# Shaping a minibinder to a DjlA co-chaperone domain

A protein surface that mixes charged, polar and greasy groups poses a problem of balance. Covering a nonpolar patch releases water favorably, but burying a polar group carries a cost unless the binder supplies a partner for it. The target here, the co-chaperone DjlA N-terminal domain-containing protein from Erysipelotrichaceae, presents such a mixture across its helices and loops. All structures and binding outcomes below are computed, and none is measured.

Target sequence: MDDQEKRAYAEAILYAANRETGVSSSEFDYFEDFCRKQQMSGEEMREISAEITEGSRTLSEILCSIQNPESQRRLLYDLACMCDTDAGISETELQFLNEVSQMLKIDERTSKEIIRIAQALTMLERQRDRLISGEE

Starting binder, 74 residues: SEREKKQAEVKALFELLKRVKKNISKETVKNMRNTLQEVYIVYYEDSTPEEIKEANKTLAEIKKELKKVLKEAE

Folding the sequences together gives this model.
Amino acid sequence: MDDQEKRAYAEAILYAANRETGVSSSEFDYFEDFCRKQQMSGEEMREISAEITEGSRTLSEILCSIQNPESQRRLLYDLACMCDTDAGISETELQFLNEVSQMLKIDERTSKEIIRIAQALTMLERQRDRLISGEE
Amino acid sequence: SEREKKQAEVKALFELLKRVKKNISKETVKNMRNTLQEVYIVYYEDSTPEEIKEANKTLAEIKKELKKVLKEAE
């Protein structure tokens, strides 16, 4: 993933975390984790945060910078994981994921499979963590 | 570490904001969320003592305001 694509990917994650006045520490954790794994600086993170806060780029503009098909599908998967809670993915979140999928030109069948797999895997991860911790 | 403690405090305030967001304007929710994100990034890597001092002050102000909103919602 080149530097331009890395930045656009991080922008998409934070955009999703901040849309429609959503507030979640776990969604910001996805942004932080991605930036840390990509070795992005605090300065780059500040630039991205300011950009998303100001609304200076649209979702379409951000997603246009992600041209690698593997990156496009992985982004949809990551966003689906971010949207999935113990209560599942709401109708509003599904609409957002479908908009992202359309902008990334992922066919409807593949998109539904990616979202379904994200839901199944996040559910299993939560179960694993509960069993390991001995709680809930 | 002190940095990790501050990061945890920011995350706790994200959750408090989520609990009370219906009791305040959408603009105020957006501003508080954005401020918490900026403060978190200050704690993400080494920042100047001045940046940390300002972030600590901002964090205390948001915490005070969110606790006030929570109390009024009850």
């Amino acid at each position: 993933m080149d530097d331009q694509e890395k930045r656009a990917y991080a922008e998409a994650i934070l955009y999703a975390a901040n849309r429609e006045t959503g507030v979640s520490s776990s969604e910001f954790d996805y942004f932080e984790d991605f930036c840390r794994k990509q070795q992005m600086s605090g300065e780059e993170m500040r630039e991205i945060s300011a950009e998303i806060t100001e609304g200076s780029r649209t979702l379409s503009e951000i997603l246009c910078s992600i041209q690698n098909p593997e990156s496009q599908r992985r982004l949809l998967y990551d966003l689906a994981c971010m949207c999935d809670t113990d209560a599942g993915i709401s109708e509003t979140e599904l609409q957002f994921l479908n908009e992202v999928s359309q902008m990334l030109k992922i066919d409807e069948r593949t998109s539904k499979e990616i979202i379904r797999i994200a839901q199944a895997l996040t559910m299993l991860e939560r179960q694993r963590d509960r069993l390991i911790s001995g709680e809930e | 570490s002190e940095r990790e403690k501050k990061q945890a405090e920011v995350k706790a305030l994200f959750e408090l904001l989520k609990r009370v967001k219906k009791n305040i304007s959408k603009e105020t929710v957006k501003n508080m969320r954005n401020t918490l994100q900026e403060v978190y990034i200050v704690y993400y890597e080494d920042s100047t003592p001045e940046e940390i001092k300002e972030a600590n002050k901002t964090l205390a102000e948001i915490k005070k305001e969110l606790k006030k909103v929570l109390k009024e919602a009850e």

The binder approaches the target with its first two helices and the loop after the second. Each trial mutates the best design so far, called the parent.

## Trial 1: Q37D

The forecast for Q37D is a large loss in affinity. In the parent, Gln37 on helix 2 hydrogen bonds to target Asn18 and rests against target Phe28. With aspartate there, the model cannot place the binder reliably. A shorter, charged side chain is plausibly a poor neighbor for an aromatic ring, since a carboxylate is costly to strip of water. The parent stays.

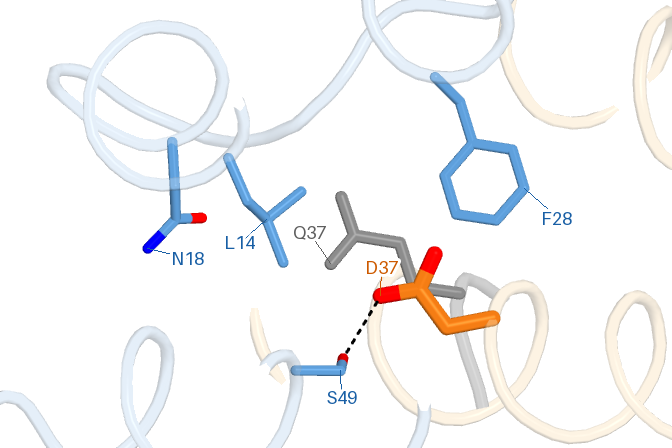
Q37D near target Leu14, Asn18, Phe28 and Ser49, with the old side chain gray, the new one orange and target residues blue. Throughout, dashed lines are the polar contacts of just the one model drawn; the text counts only contacts that most of the models share.

## Trial 2: L17F

Of the parent and the L17F variant, the parent is predicted to bind better and is kept. Leu17 on helix 1 touches Val23 in a target loop. Phenylalanine is also hydrophobic, yet the variant finds no dependable binding position. Its larger, rigid ring may not fit where leucine does.

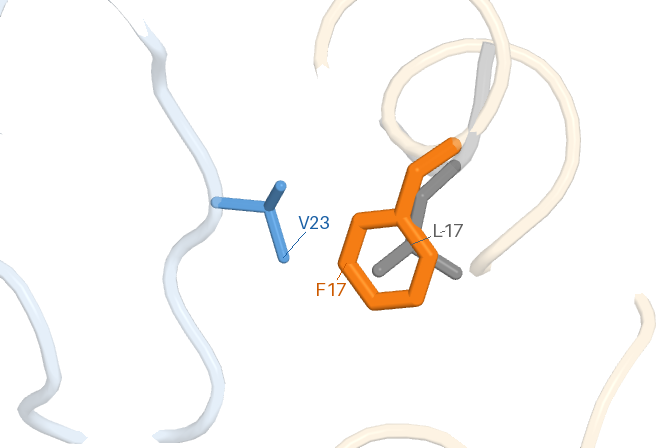
L17F beside target Val23, with the variant overlaid on the parent's pose.

## Trial 3: K11Q

Compared with the parent, K11Q is computed to bind less well and is set aside. Lys11 on helix 1 forms a salt bridge with target Asp29. Glutamine can donate hydrogen bonds but has no charge, and the variant's placement becomes uncertain. This suggests that a positive group helps along this acidic stretch of the target.

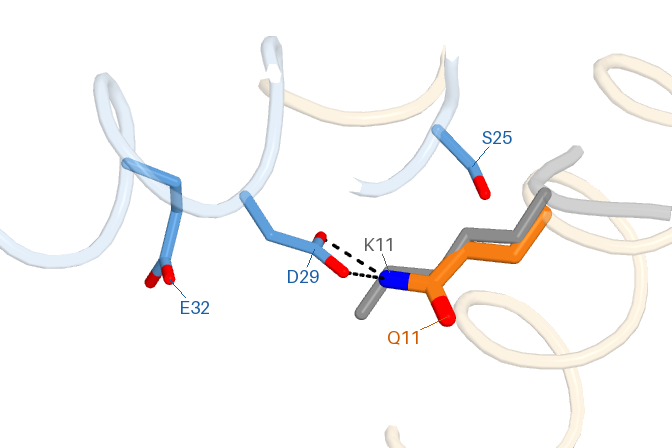
K11Q with target Ser25, Asp29 and Glu32.

## Trial 4: E15W

If E15W is applied, predicted binding goes down. The parent's Glu15, on helix 1, hydrogen bonds to target Ser25. Tryptophan replaces that acceptor with a bulky ring system, and no trustworthy complex emerges. Either the lost bond or the added bulk could be responsible. Glu15 remains.

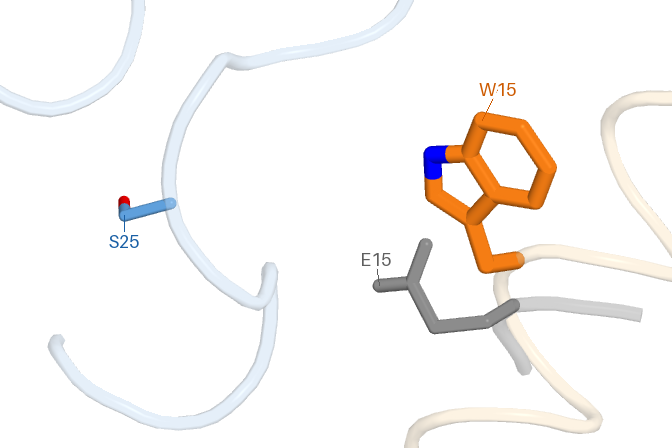
E15W beside target Ser25.

## Trial 5: Q37K

The expected result of Q37K is a loss in affinity, though a smaller one than with aspartate. Lysine replaces the glutamine that meets target Asn18 and Phe28, and the docking is again unresolved. Both signs of charge now fare poorly here, which hints that charge itself is unwelcome near the ring. The parent is unchanged.

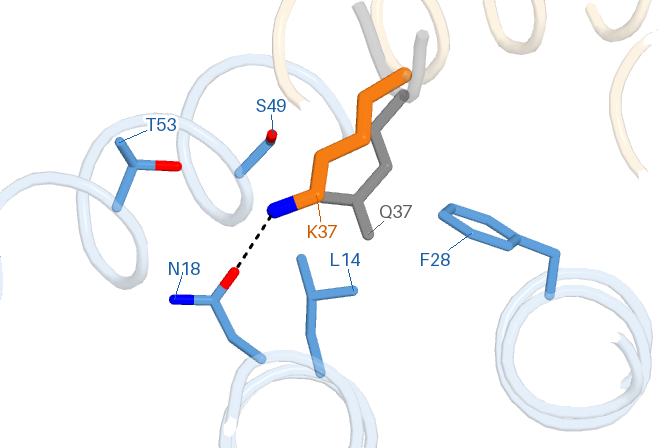
Q37K among target Leu14, Asn18, Phe28, Ser49 and Thr53.

## Trial 6: L17Q and I41K

Between the parent and the variant carrying L17Q and I41K, the prediction favors the parent by a wide margin. Binder Leu17 covers target Val23, while Ile41 on helix 2 lies against target Gly42, Met45 and Arg46. The variant, which cannot be positioned with confidence, makes both side chains polar and puts a positive charge where Arg46 might repel it. Either mutation could do the damage, and neither is kept.

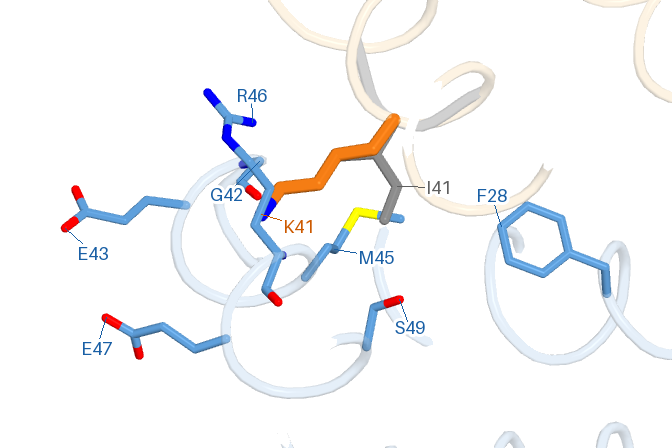
I41K overlaid on the parent's pose, near target Phe28, Gly42, Met45 and Arg46.

## Trial 7: F14H and R33L

Against the parent, the pairing of F14H and R33L is judged far weaker in modelled binding. Phe14 on helix 1 sits against target Ser25, and Arg33 on helix 2 contacts target Asn18 and hydrogen bonds to its backbone. Histidine is smaller and more polar than phenylalanine, and leucine's side chain cannot hydrogen bond. No convincing arrangement results, and the two effects cannot be separated. Both mutations are dropped.

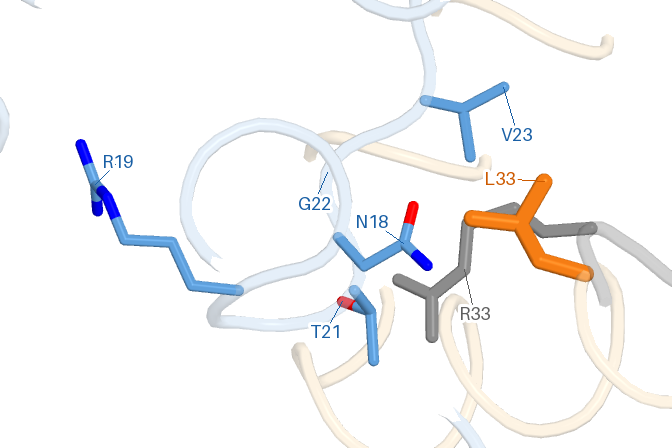
R33L overlaid on the parent's pose, near target Asn18, Thr21, Gly22 and Val23.

## Trial 8: K26Y

If K26Y is introduced, predicted binding stays about level. Lys26 on helix 2 has no persistent partner on the target, whereas tyrosine leans on target Thr21. Elsewhere, binder Lys11 gains a salt bridge to target Glu32, and binder Lys21 a hydrogen bond to Thr21. Extra contacts evidently need not improve a design. The parent keeps its lysine.

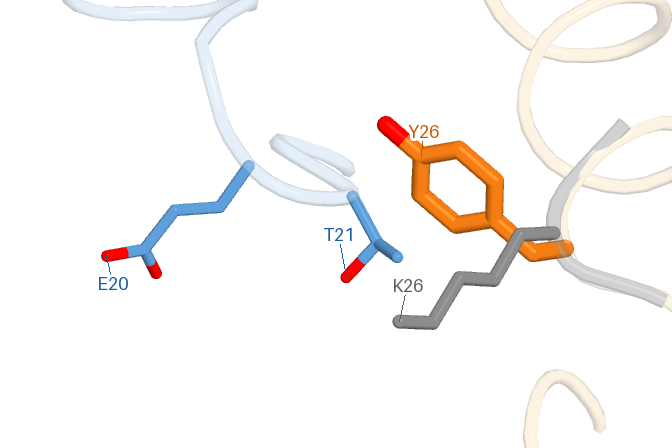
K26Y with target Glu20 and Thr21.

## Trial 9: Q37I

The outlook for Q37I is a gain in predicted affinity. Isoleucine gives up glutamine's hydrogen bond to target Asn18 but keeps the contact with target Phe28. Binder Glu15 settles against target Ser24 and Ser25, while binder Arg33 and Glu45 lose hydrogen bonds to the target backbone.

Taken with the aspartate and lysine results, this suggests that a nonpolar neighbor for Phe28 is worth more than the bond to Asn18. The Q37I variant becomes the parent.

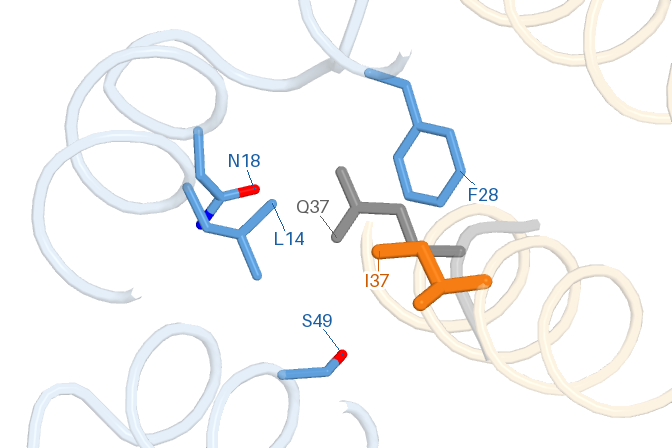
Q37I among target Leu14, Asn18, Phe28 and Ser49.

## Trial 10: K18D

Of the parent and the K18D variant, the variant is predicted to be much the better binder. Lys18 on helix 1 only grazes target Ser24. Aspartate fits against target Ser25 and hydrogen bonds to its backbone. Binder Phe14 gains contact with both serines as Glu15 loses its hold on them, and binder Lys30 reaches target Thr21.

Ser25 begins a target helix, where backbone NH groups typically lack partners and a negative charge is favored. A short carboxylate probably suits that setting, even though the target carries many acidic residues. K18D is carried forward alongside Q37I.

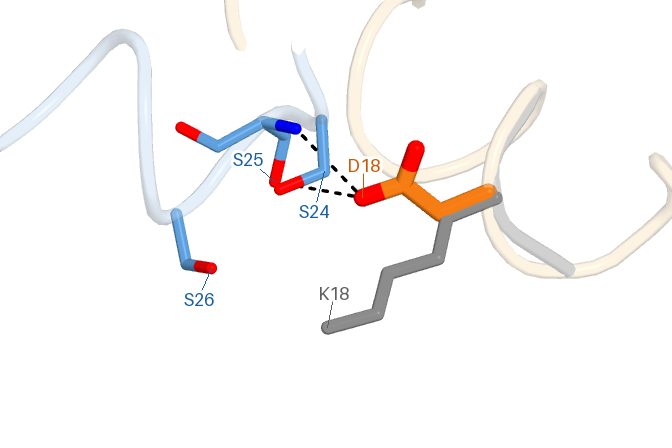
K18D at target Ser24, Ser25 and Ser26, with the previous binder overlaid on the new pose.

## Trial 11: E15R and Y40W

With E15R and Y40W together, computed binding falls below the parent's. Binder Glu15 now lies near the like-charged target Asp29, so arginine might seem attractive, but it merely brushes target Ser25. Tyr40 on helix 2 contacts target Phe28 and Glu32 and hydrogen bonds to Glu32 and Arg36. Tryptophan extends the contact to target Met45 but makes neither bond. Losing the hydroxyl may matter, although the paired mutations leave this open. The parent stands.

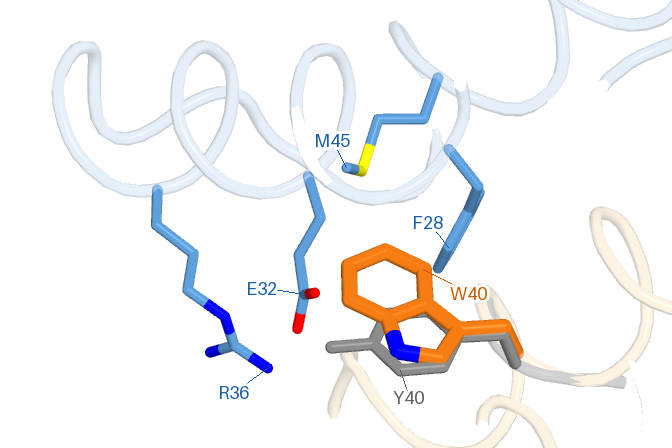
Y40W with target Phe28, Glu32, Arg36 and Met45.

## Trial 12: F14L

If F14L is made, predicted binding drops sharply. Binder Phe14 spans target Ser24, Ser25 and Phe28. Leucine retains the last two but misses Ser24, and binder Arg33 loses a hydrogen bond to the backbone of target Val23. The penalty is large for so modest a change, suggesting that the broad, flat ring helps seat neighboring residues as well. The earlier result with histidine is compatible with this view. Phe14 is retained.

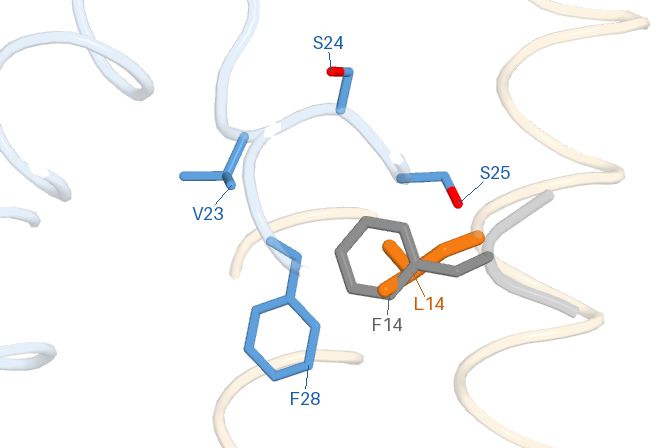
F14L against target Val23, Ser24, Ser25 and Phe28.

## Trial 13: E15L and E45K

The projection for E15L with E45K is a loss in affinity. Leucine removes the binder's negative charge near target Asp29 and touches target Ser25. In the binder's loop, Glu45 contacts target Gly42, hydrogen bonds to the backbone of Glu43 and forms a salt bridge with Arg46. Lysine turns instead to target Ser41 and the backbone of Met40.

Some new bonds form nearby, but binder Asp18 and Tyr44 lose contacts. The broken salt bridge is one possible cause, untested on its own. Neither mutation is adopted.

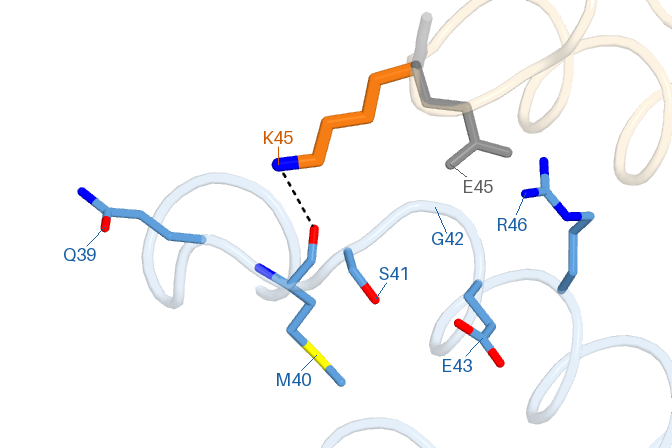
E45K near target Met40, Ser41, Gly42, Glu43 and Arg46.

## Trial 14: V29H and Y44H

Of the parent and the variant with V29H and Y44H, the parent has far stronger predicted binding and is kept. Val29 on helix 2 only skims target Thr21. Tyr44, in the binder's loop, lies across target Arg36, Gly42 and Met45 and hydrogen bonds to the backbone of Met40. With both histidines, the binder has no well-defined position. Tyr44 has more contacts to lose, but the effect of mutating Val29 cannot be excluded.

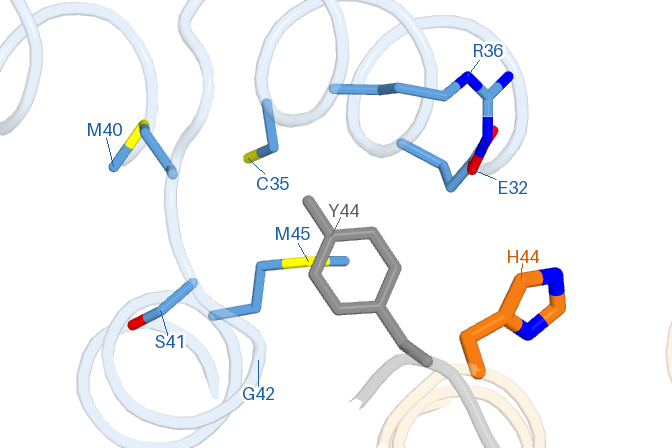
Y44H among target Glu32, Arg36, Met40, Gly42 and Met45.

## Trial 15: D18Y

Set against the parent, D18Y is computed to bind far more weakly. Tyrosine touches target Ser24 but gives up Asp18's contact and backbone hydrogen bond with target Ser25. Binder Phe14, Lys30 and Arg33 also lose contacts, and new ones along helix 2 apparently do not compensate. Both lysine and tyrosine fall well short of aspartate, supporting the idea that this spot favors a compact acceptor. Asp18 stays.

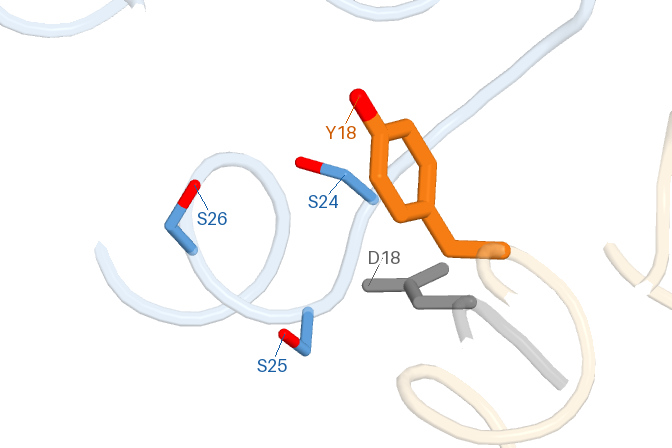
D18Y at target Ser24, Ser25 and Ser26.

## Trial 16: I41L and V42D

If I41L and V42D are applied together, predicted binding goes up. Like isoleucine, binder Leu41 contacts target Met45 and Arg46, but it exchanges Gly42 for Phe28, and its backbone hydrogen bonds to Arg46. Next door on helix 2, Asp42 is as marginal a contact for Arg46 as valine is. Binder Lys11 trades its salt bridge with target Glu32 for hydrogen bonds to Ser25, and binder Arg33 shifts a backbone bond from target Val23 to Gly22.

Leucine's branching may fit the nonpolar patch better, and aspartate may add some attraction to Arg46, but neither can be credited alone. Both enter the parent.

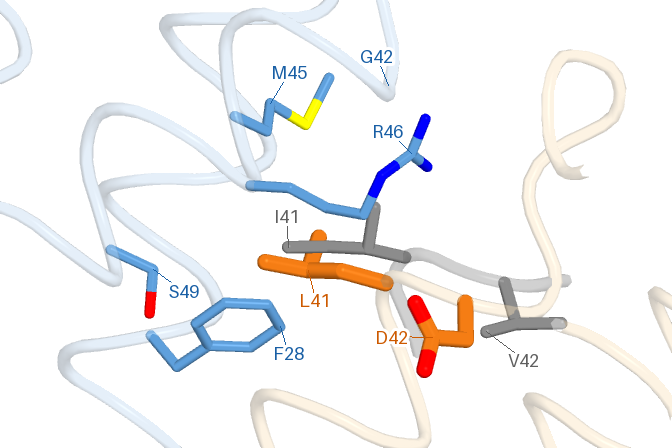
I41L and V42D near target Phe28, Gly42, Met45, Arg46 and Ser49.

## Trial 17: E15H and I37W

The verdict on E15H with I37W is a large loss in predicted affinity. Binder Glu15 has little contact with target Ser25, while histidine rests on it and hydrogen bonds to target Asp29. Binder Ile37 meets target Val23 and Phe28. Tryptophan leaves Val23, spreads across target Leu14, Phe28, Phe31 and Ser49, and hydrogen bonds to Ser49.

These richer contacts do not explain the outcome. The large ring may displace the binder, since its Lys11 loses the bonds to Ser25 and its Phe14 loses Val23, but histidine could contribute too. The parent is retained.

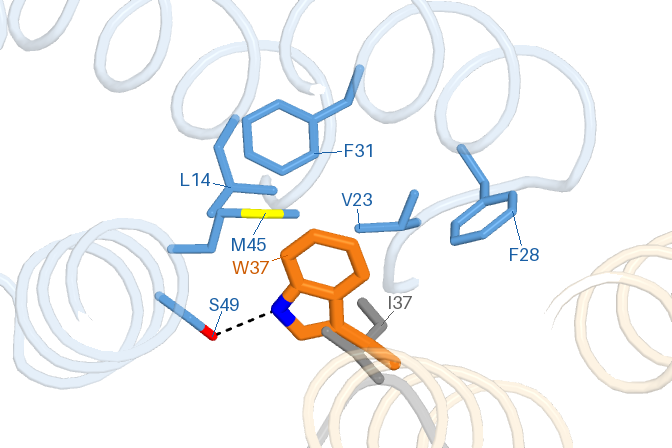
I37W among target Leu14, Val23, Phe28, Phe31, Met45 and Ser49.

## The resulting design

The best design carries K18D, Q37I, I41L and V42D. It is predicted to bind far better than the starting binder, with a confidently modelled interface.

Final sequence: SEREKKQAEVKALFELLDRVKKNISKETVKNMRNTLIEVYLDYYEDSTPEEIKEANKTLAEIKKELKKVLKEAE

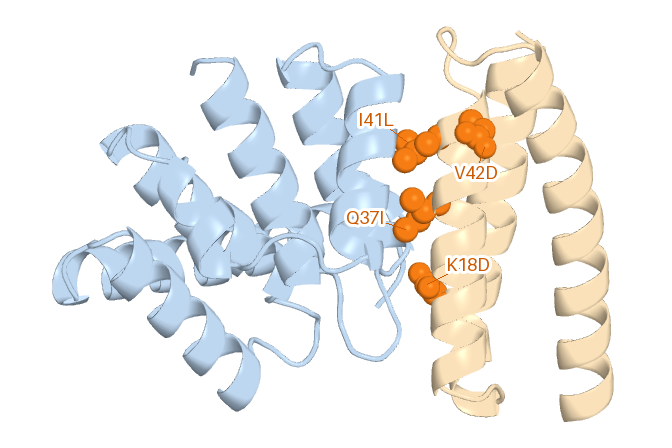
The final complex, with the target pale blue, the binder pale orange and side chains that differ from the start shown as orange spheres.

## What this target wants

The predictions favor a nonpolar center around target Phe28. The binder supplies it with a full aromatic ring at position 14 and medium-sized aliphatic side chains at 37 and 41, which also cover target Val23 and Met45. Tyr40 borders this center and hydrogen bonds to target Glu32.

Around it, the predictions favor precisely placed polar groups: aspartate at binder position 18 for the backbone of target Ser25, and lysine at 11 for Ser25 and Asp29. In the final model, binder Arg33 grips the target loop from Thr21 to Ser24, Tyr44 bonds to target Glu32 and Arg36, and Asp46 pairs with target Arg46. These last three and Tyr40 are never mutated singly, so their individual worth is less certain.

The predictions argue against charge at binder position 37, leucine at 14, a neutral amide at 11, and large rings at 15, 17 or 18. Lysine at 41 and tryptophan at 37 are also suspect, though each appears only with a second mutation. Throughout, side chains of suitable size and chemistry fare better in the models than those that simply add contacts.